The target is a Sel1 repeat protein from Pasteurellaceae.

Target sequence: MNWGIVYPQDYKKAKYYYELSANQGDSDAQLNLGTLYYNGKGVHQDSQKAKYYYELSANQGDSNALLYLADLYIFGKGVTRNQEKAEYYLRLSANQGNTKAIELLDILNKYPNK

Starting minibinder: DLPEPTKEDYDAMPQYVEANPRLRTQLTVVLLRASEEQKEKADYAVLKWVRARIKGESEEEIEKALEKAFKLLDKFIEELLSQ

Computed backbone of the complex, before any changes:
């Protein structure tokens, strides 16, 4: 029984339905579509498309999308690493109540910022 | 001795780091606070662990690479606290 295995066709179906919902402004669908592009699941991996959809979701106040934008700038995936942008998105994510962003910012505030 | 990290290792690093919360946090602190030299050394150490994972090295070699990465990250974080 392979109930826990995600088949490639399932990712393509997920992409299709996320696109329909994202076009209607659903921020969760925008976030999920960005994650499919980030990981290359059911689509060719594309960090610029991931960034685009994360930005759409983040513009609607989705705290996870803001955290994932910060991750792009921390690790430089599809963008040049940028401390200022990373911390900007972390602060926005924390302001929206994201517990991972809050914890990370609390940790970072214990260290000197150049 | 682990081989030098490749472009594929760099591209894969975020996914492997995300799966290890302590590593994600410590590497993030170094990448956002440390000197460029410290960031490069931290990247190298973490990428060696990622490469060990991708190549399917033994559990012993993977753990050794991870231990080296944590030792280096701990050192740099301690240096940051002493500033």
């Amino acid at each position: 029984m392979n109930w826990g295995i995600v088949y490639p066709q399932d990712y393509k179906k997920a992409k299709y339905y996320y696109e329909l919902s994202a076009n209607q402004g659903d921020s969760d669908a925008q976030l999920n579509l960005g994650t499919l592009y980030y990981n290359g699941k059911g689509v060719h991996q594309d960090s610029q498309k991931a960034k685009y959809y994360y930005e759409l979701s983040a513009n609607q106040g989705d705290s996870n999308a803001l955290l994932y934008l910060a991750d792009l700038y921390i690790f430089g995936k599809g963008v040049t690493r940028n401390q200022e942008k990373a911390e900007y998105y972390l602060r926005l994510s924390a302001n929206q109540g994201n517990t991972k962003a809050i914890e990370l910012l609390d940790i970072l505030n214990k260290y000197p910022n150049k | 001795d682990l081989p030098e990290p490749t472009k594929e290792d760099y591209d894969a690093m975020p996914q492997y780091v995300e799966a290890n919360p302590r590593l994600r946090t410590q590497l993030t602190v170094v990448l956002l606070r440390a000197s460029e030299e410290q960031k490069e050394k931290a990247d190298y150490a973490v990428l060696k662990w990622v490469r060990a994972r991708i190549k399917g090295e033994s559990e012993e070699e993977i753990e050794k690479a991870l231990e080296k990465a944590f030792k280096l990250l701990d050192k740099f974080i301690e240096e940051l606290l002493s500033q």

All structures and binding effects described here are computed predictions, not measurements.

## Trial 1

Q: Binder E18, in helix 1, lies near the like-charged target D71, while I77, in helix 4, rests on target Y111. What does E18Q+I77K do?

A: It is predicted to improve binding and becomes the incumbent. Q18 only grazes target Y38, and binder K77 keeps the Y111 contact. Relief of charge repulsion is a plausible reason, though neither edit is tested alone.

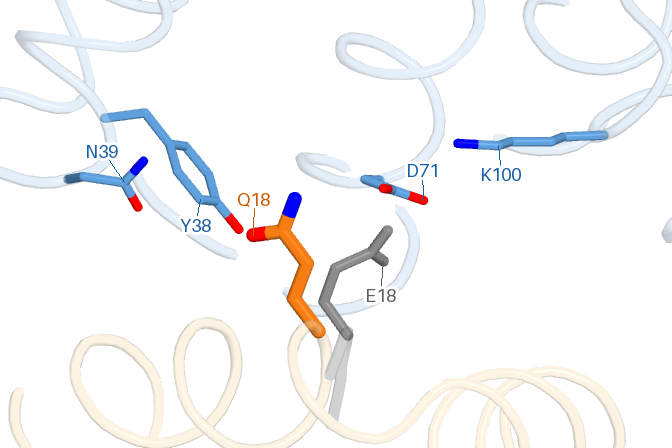
E18Q near target Y38 and D71, with the old side chain gray, the new one orange and target residues blue. The close-ups each come from a single predicted structure, whose polar contacts are dashed; the text goes by what most predictions agree on, which may be fewer bonds.

## Trial 2

Q: In binder helix 2, L27 touches target F75, and L31 sits against I74, F75 and R81. How does L27I+L31F fare?

A: Predicted binding is weaker, so the incumbent stays. I27 still meets F75, but F31 trades it for target N82 and Q83, and binder L32 loses target I74. The ring may be too bulky here.

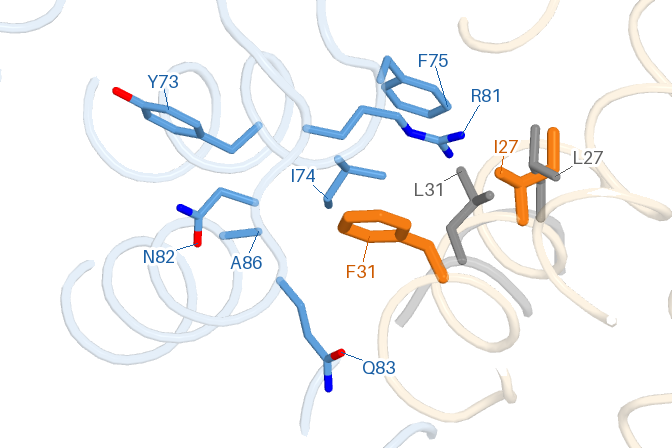
L27I+L31F beside target I74, F75, R81 and Q83.

## Trial 3

Q: Binder L31 covers target I74, F75 and R81, whereas A34, in a loop, has no steady partner. What follows from L31D+A34T?

A: The pair is predicted to impair binding severely and is dropped. No reliable pose emerges. Placing a carboxylate against hydrophobic side chains is probably costly, even with R81 nearby.

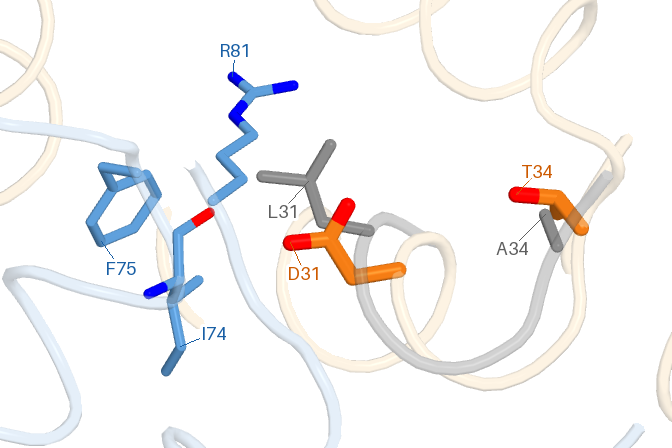
L31D+A34T overlaid on the incumbent's pose, with target I74, F75 and R81.

## Trial 4

Q: Binder K7, in helix 1, makes no lasting contact. R24, in helix 2, forms a salt bridge with target D71 and touches F75. What about K7Q+R24Y?

A: Predicted binding is stronger, and this becomes the incumbent. Y24 hydrogen-bonds to D71 and lies against D71, F75 and L104, while Q7 still has no steady partner. Tyrosine may suit this mixed surface by offering a hydroxyl to the acid and a ring to its hydrophobic neighbours.

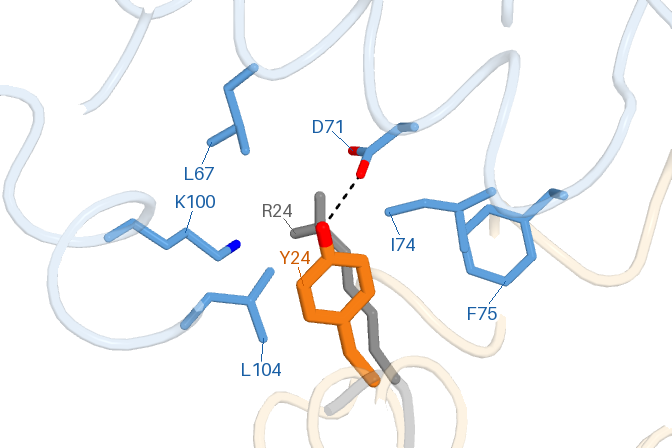
R24Y among target D71, F75 and L104.

## Trial 5

Q: Binder P14, in helix 1, touches target F75, and binder K77 leans on target Y111. What is the effect of P14A+K77L?

A: The pair is predicted to be beneficial and is carried forward. A14 touches target F75 and K77, and L77 keeps Y111. Helix 1 resettles: Q7 hydrogen-bonds to the target G76 backbone and Y10 meets target R81, though some other contacts disappear. Alanine may regularize the helix, and leucine may suit an aromatic partner better than lysine does, but their contributions cannot be separated.

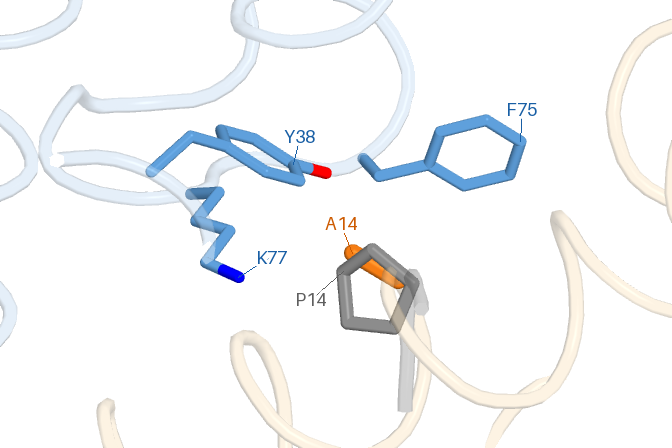
P14A beside target Y38, F75 and K77.

## Trial 6

Q: Binder L31 contacts target I74, F75 and R81, and L81, in helix 4, contacts target Y111. Does L31F+L81V change anything?

A: It is predicted to impair binding and is set aside. V81 retains Y111, but F31 again leaves F75, and binder L32 again loses target I74. Seeing this pattern with a different companion edit points toward phenylalanine as the cause.

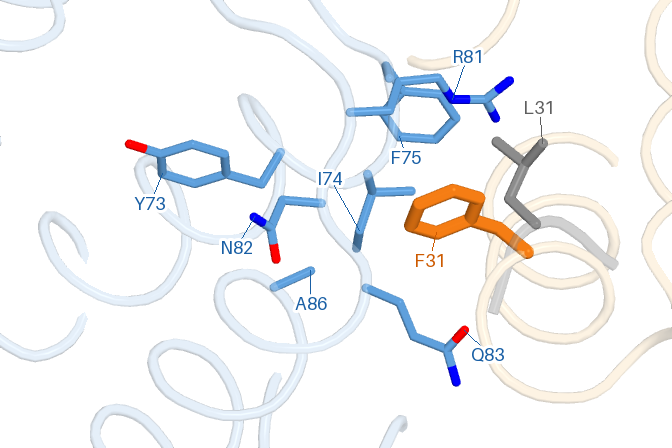
L31F with target I74, F75, R81 and Q83.

## Trial 7

Q: Binder R33, in helix 2, pairs with target E87, lies along L108, Y111 and N113, and hydrogen-bonds to the Y111 backbone. Binder L80, in helix 4, also touches Y111. What does R33M+L80S do?

A: Predicted binding is far weaker, with no dependable pose, and the incumbent stands. Methionine lacks arginine's charge and hydrogen-bond donors, and serine offers little hydrophobic surface. Either loss could loosen the hold around Y111.

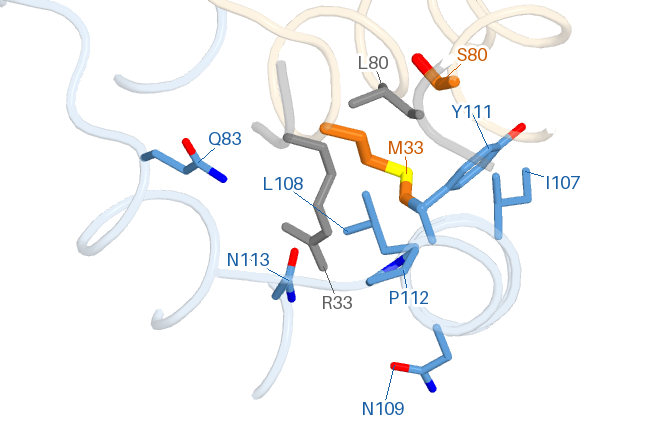
R33M+L80S near target L108, Y111 and N113.

## Trial 8

Q: Binder L32, in helix 2, nestles among target I74, Q83 and L108, with a backbone hydrogen bond to Q83. Binder L77 touches target Y111. How does L32N+L77M fare?

A: It is predicted to be strongly deleterious and is discarded. Neither new residue holds a steady contact. Asparagine is shorter and more polar than leucine, likely a poor match for I74 and L108.

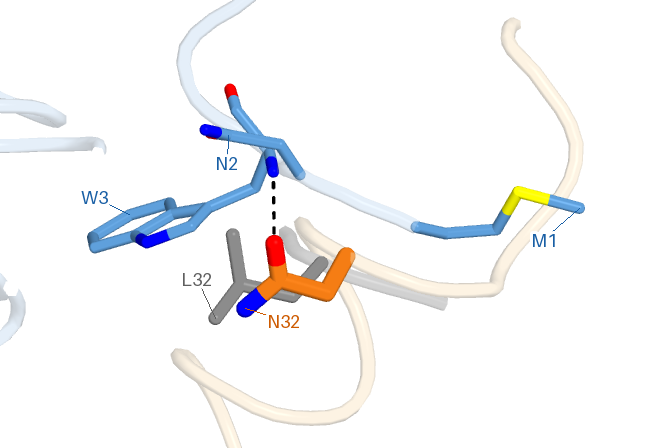
L32N with the incumbent overlaid on the variant's pose, showing target M1, N2 and W3.

## Trial 9

Q: Binder Y10, in helix 1, rests on target R81, and L32 sits among target I74, Q83 and L108. What comes of Y10M+L32H?

A: Predicted binding falls sharply, so neither edit is kept. The binder finds no convincing placement. Histidine's polar ring may fit the leucine site badly, although losing Y10 could contribute.

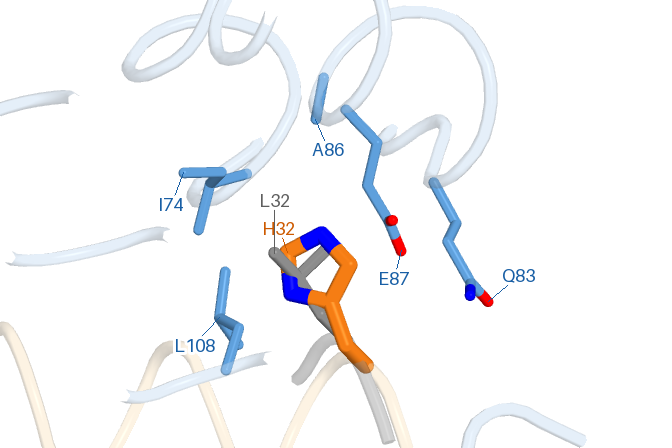
L32H overlaid on the incumbent's pose, with target I74, Q83 and L108.

## Trial 10

Q: Again binder Y10 touches target R81, while R33 bridges to target E87 and lines L108, Y111 and N113. What about Y10H+R33E?

A: The pair is predicted to impair binding greatly and is dropped. The binder docks differently: H10 has no steady partner, and E33 lands by target Y38 and F75, close to the acidic D71. In the original pose, glutamate would presumably be repelled by E87.

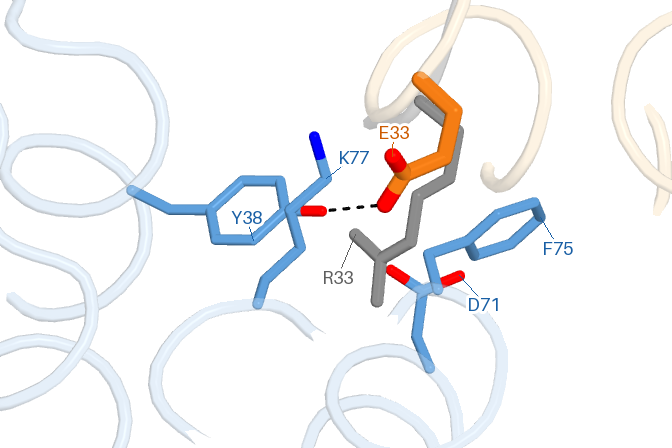
R33E with the incumbent overlaid on the variant's pose, showing target Y38, D71 and F75.

## Trial 11

Q: Binder Q7 hydrogen-bonds to the target G76 backbone, and K55, in helix 3, has no regular partner. What does Q7K+K55N do?

A: It is predicted to be neutral, and the incumbent remains. Neither new residue contacts the target steadily. The Q7 bond appears dispensable, which suggests that R24Y mattered more in trial 4.

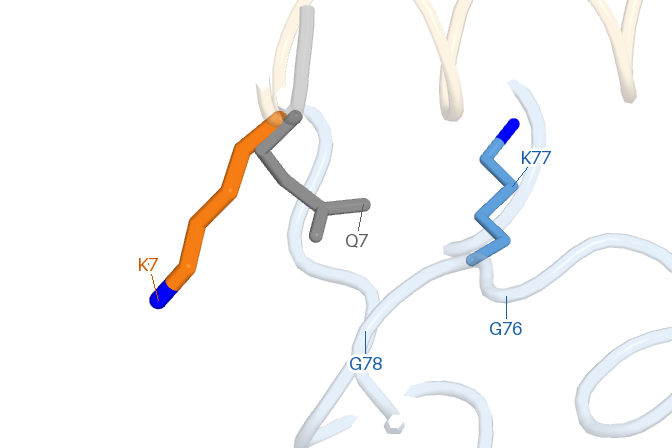
Q7K near target G76, K77 and G78.

## Trial 12

Q: In binder helix 1, D11 lies against target K77, and Q18 hydrogen-bonds to target Y38 and D71. How does D11K+Q18Y fare?

A: Predicted binding is weaker, and the edits are discarded. K11 only brushes target N39, Q45 and K77, and Y18 only brushes K100. Binder A14 also loses target F75, and Y24 loses L104. A positive charge near K77 and the missing Q18 bonds could both unsettle this side.

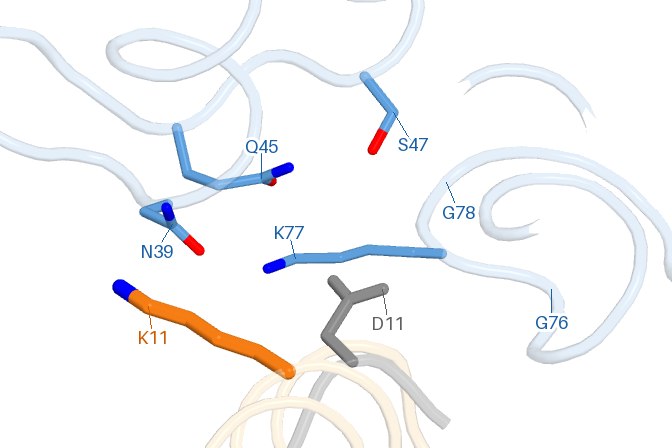
D11K near target N39, Q45 and K77.

## Trial 13

Q: Binder L32 contacts target I74, Q83 and L108, while D43, in helix 3, forms a salt bridge with target R81. What follows from L32Y+D43K?

A: The pair is predicted to be highly deleterious and is not kept. No trustworthy pose results. Tyrosine may overfill the leucine site, and lysine would turn attraction to R81 into repulsion.

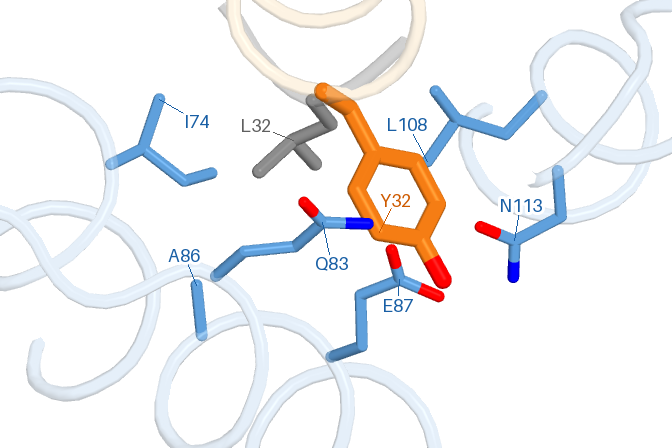
L32Y overlaid on the incumbent's pose, with target I74, Q83 and L108.

## Trial 14

Q: In binder helix 2, L27 touches target F75, and V29 touches L108 and Y111. What is the effect of L27Y+V29I?

A: Predicted binding is essentially unchanged, so the incumbent stays. Y27 keeps F75 and hydrogen-bonds to target R81, while I29 additionally reaches I107. Both positions seem to have spare room, but the contacts do not explain the lack of gain.

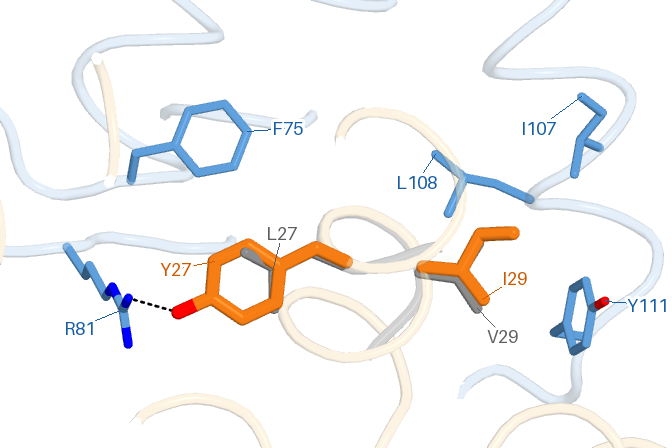
L27Y+V29I with target F75, R81, I107, L108 and Y111.

## Trial 15

Q: Binder R33 pairs with target E87 and contacts L108, Y111 and N113. The binder's terminal Q83 grazes target K114. What does R33K+Q83N do?

A: It is predicted to be neutral and is not adopted. K33 lacks the salt bridge but lies on L108 and Y111, hydrogen-bonding to their backbones and to N113. Binder N83 skims target P112. Given the methionine and glutamate results, a long, positive hydrogen-bond donor seems to matter more than the bridge itself.

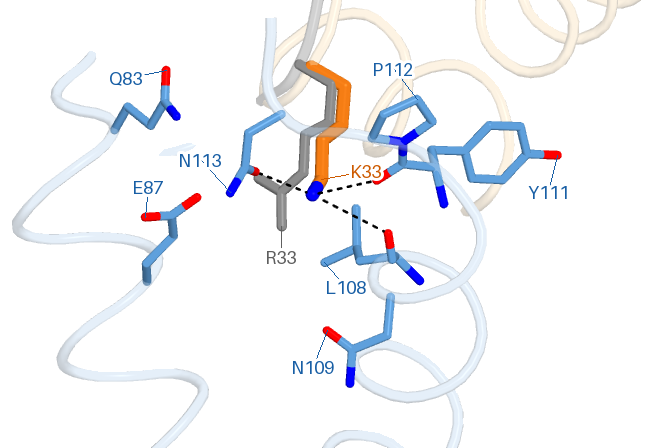
R33K among target E87, L108, Y111 and N113.

## Trial 16

Q: Binder L32 sits against target I74, Q83 and L108, and binder L77 against target Y111. How does L32Q+L77I fare?

A: Predicted binding is much weaker, and the incumbent holds. The pose shifts, leaving both new residues without steady contacts. Isoleucine occupied position 77 in the starting design and touched Y111, so the polar Q32 is the likelier cause.

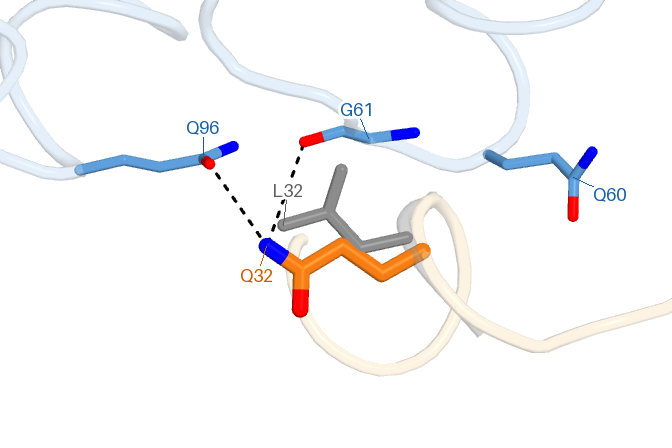
L32Q with the incumbent overlaid on the variant's pose, showing target Q60, G61 and Q96.

## Trial 17

Q: Binder L31 meets target I74, F75 and R81, and binder Q83 just reaches target K114. What about L31W+Q83W?

A: The pair is predicted to impair binding markedly and is dropped. W31 touches I74 and R81 and hydrogen-bonds to the I74 backbone, but loses F75. Binder L32 loses I74, and W83 has no steady partner. As with phenylalanine, a large ring at 31 probably disturbs the neighbouring packing.

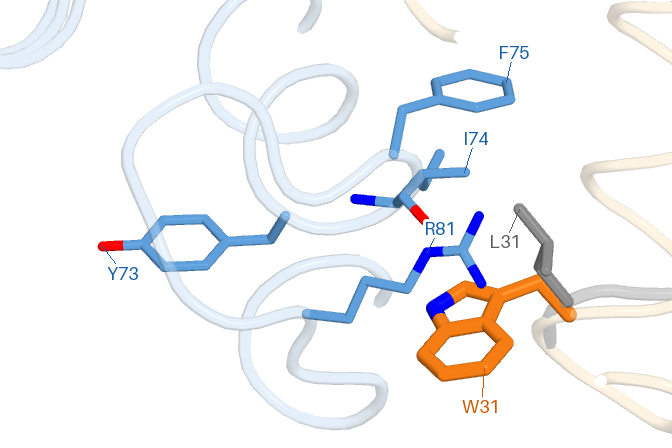
L31W beside target I74, F75 and R81.

## Trial 18

Q: In binder helix 1, D11 touches target K77, and V17 touches F75. What comes of D11G+V17W?

A: It is predicted to be deleterious and is not kept. G11 only grazes target Y38 and N39, and W17 has no steady contact. Helix 1 rearranges, with A14 moving from target F75 to Y38 and Y10 from R81 to K77. Glycine may weaken the helix, and tryptophan may not fit where valine did.

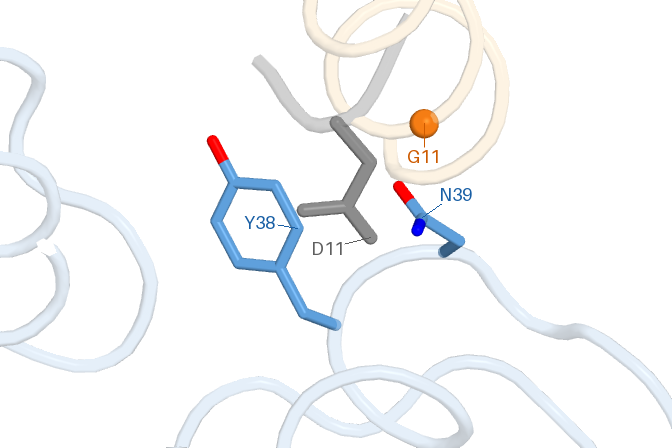
D11G with the incumbent overlaid on the variant's pose, showing target Y38 and N39.

## What this target wants

The best design comes from trial 5 and carries K7Q+P14A+E18Q+R24Y+I77L. Its interface is modelled with confidence, and its predicted binding is far stronger than that of the starting design.

Final sequence: DLPEPTQEDYDAMAQYVQANPRLYTQLTVVLLRASEEQKEKADYAVLKWVRARIKGESEEEIEKALEKAFKLLDKFLEELLSQ

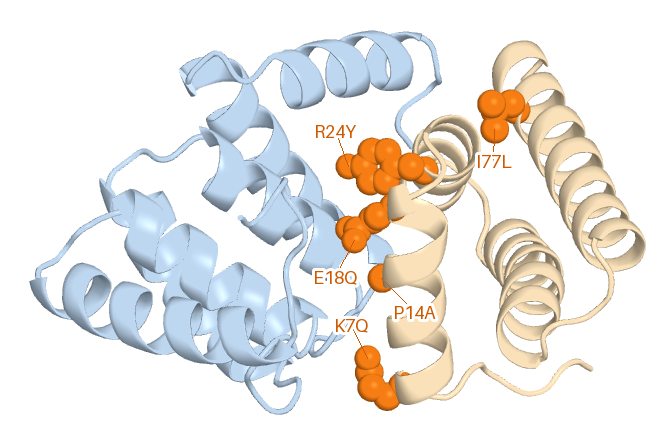
The final complex, with the target pale blue, the binder pale orange and side chains that differ from the start as orange spheres.

The predictions favor an interface built on binder helix 2, with leucines at 31 and 32 covering target I74, F75 and L108. Every tested replacement of either, whether polar, charged or aromatic, comes with weaker predicted binding, though always alongside another edit. Position 33 favors arginine or lysine against the target's L108 to N113 stretch, rather than methionine or glutamate. Positions 27 and 29 tolerate somewhat larger side chains.

Near target D71, the predictions favor uncharged hydrogen-bonding groups on the binder: tyrosine at 24 and glutamine at 18. Small side chains at 14 and 17 suit target F75, and leucines at 77, 80 and 81 suit target Y111. They also favor keeping binder D11 and D43 near target K77 and R81. The main things to avoid are like charges facing each other, and polar groups or large rings in place of the central leucines.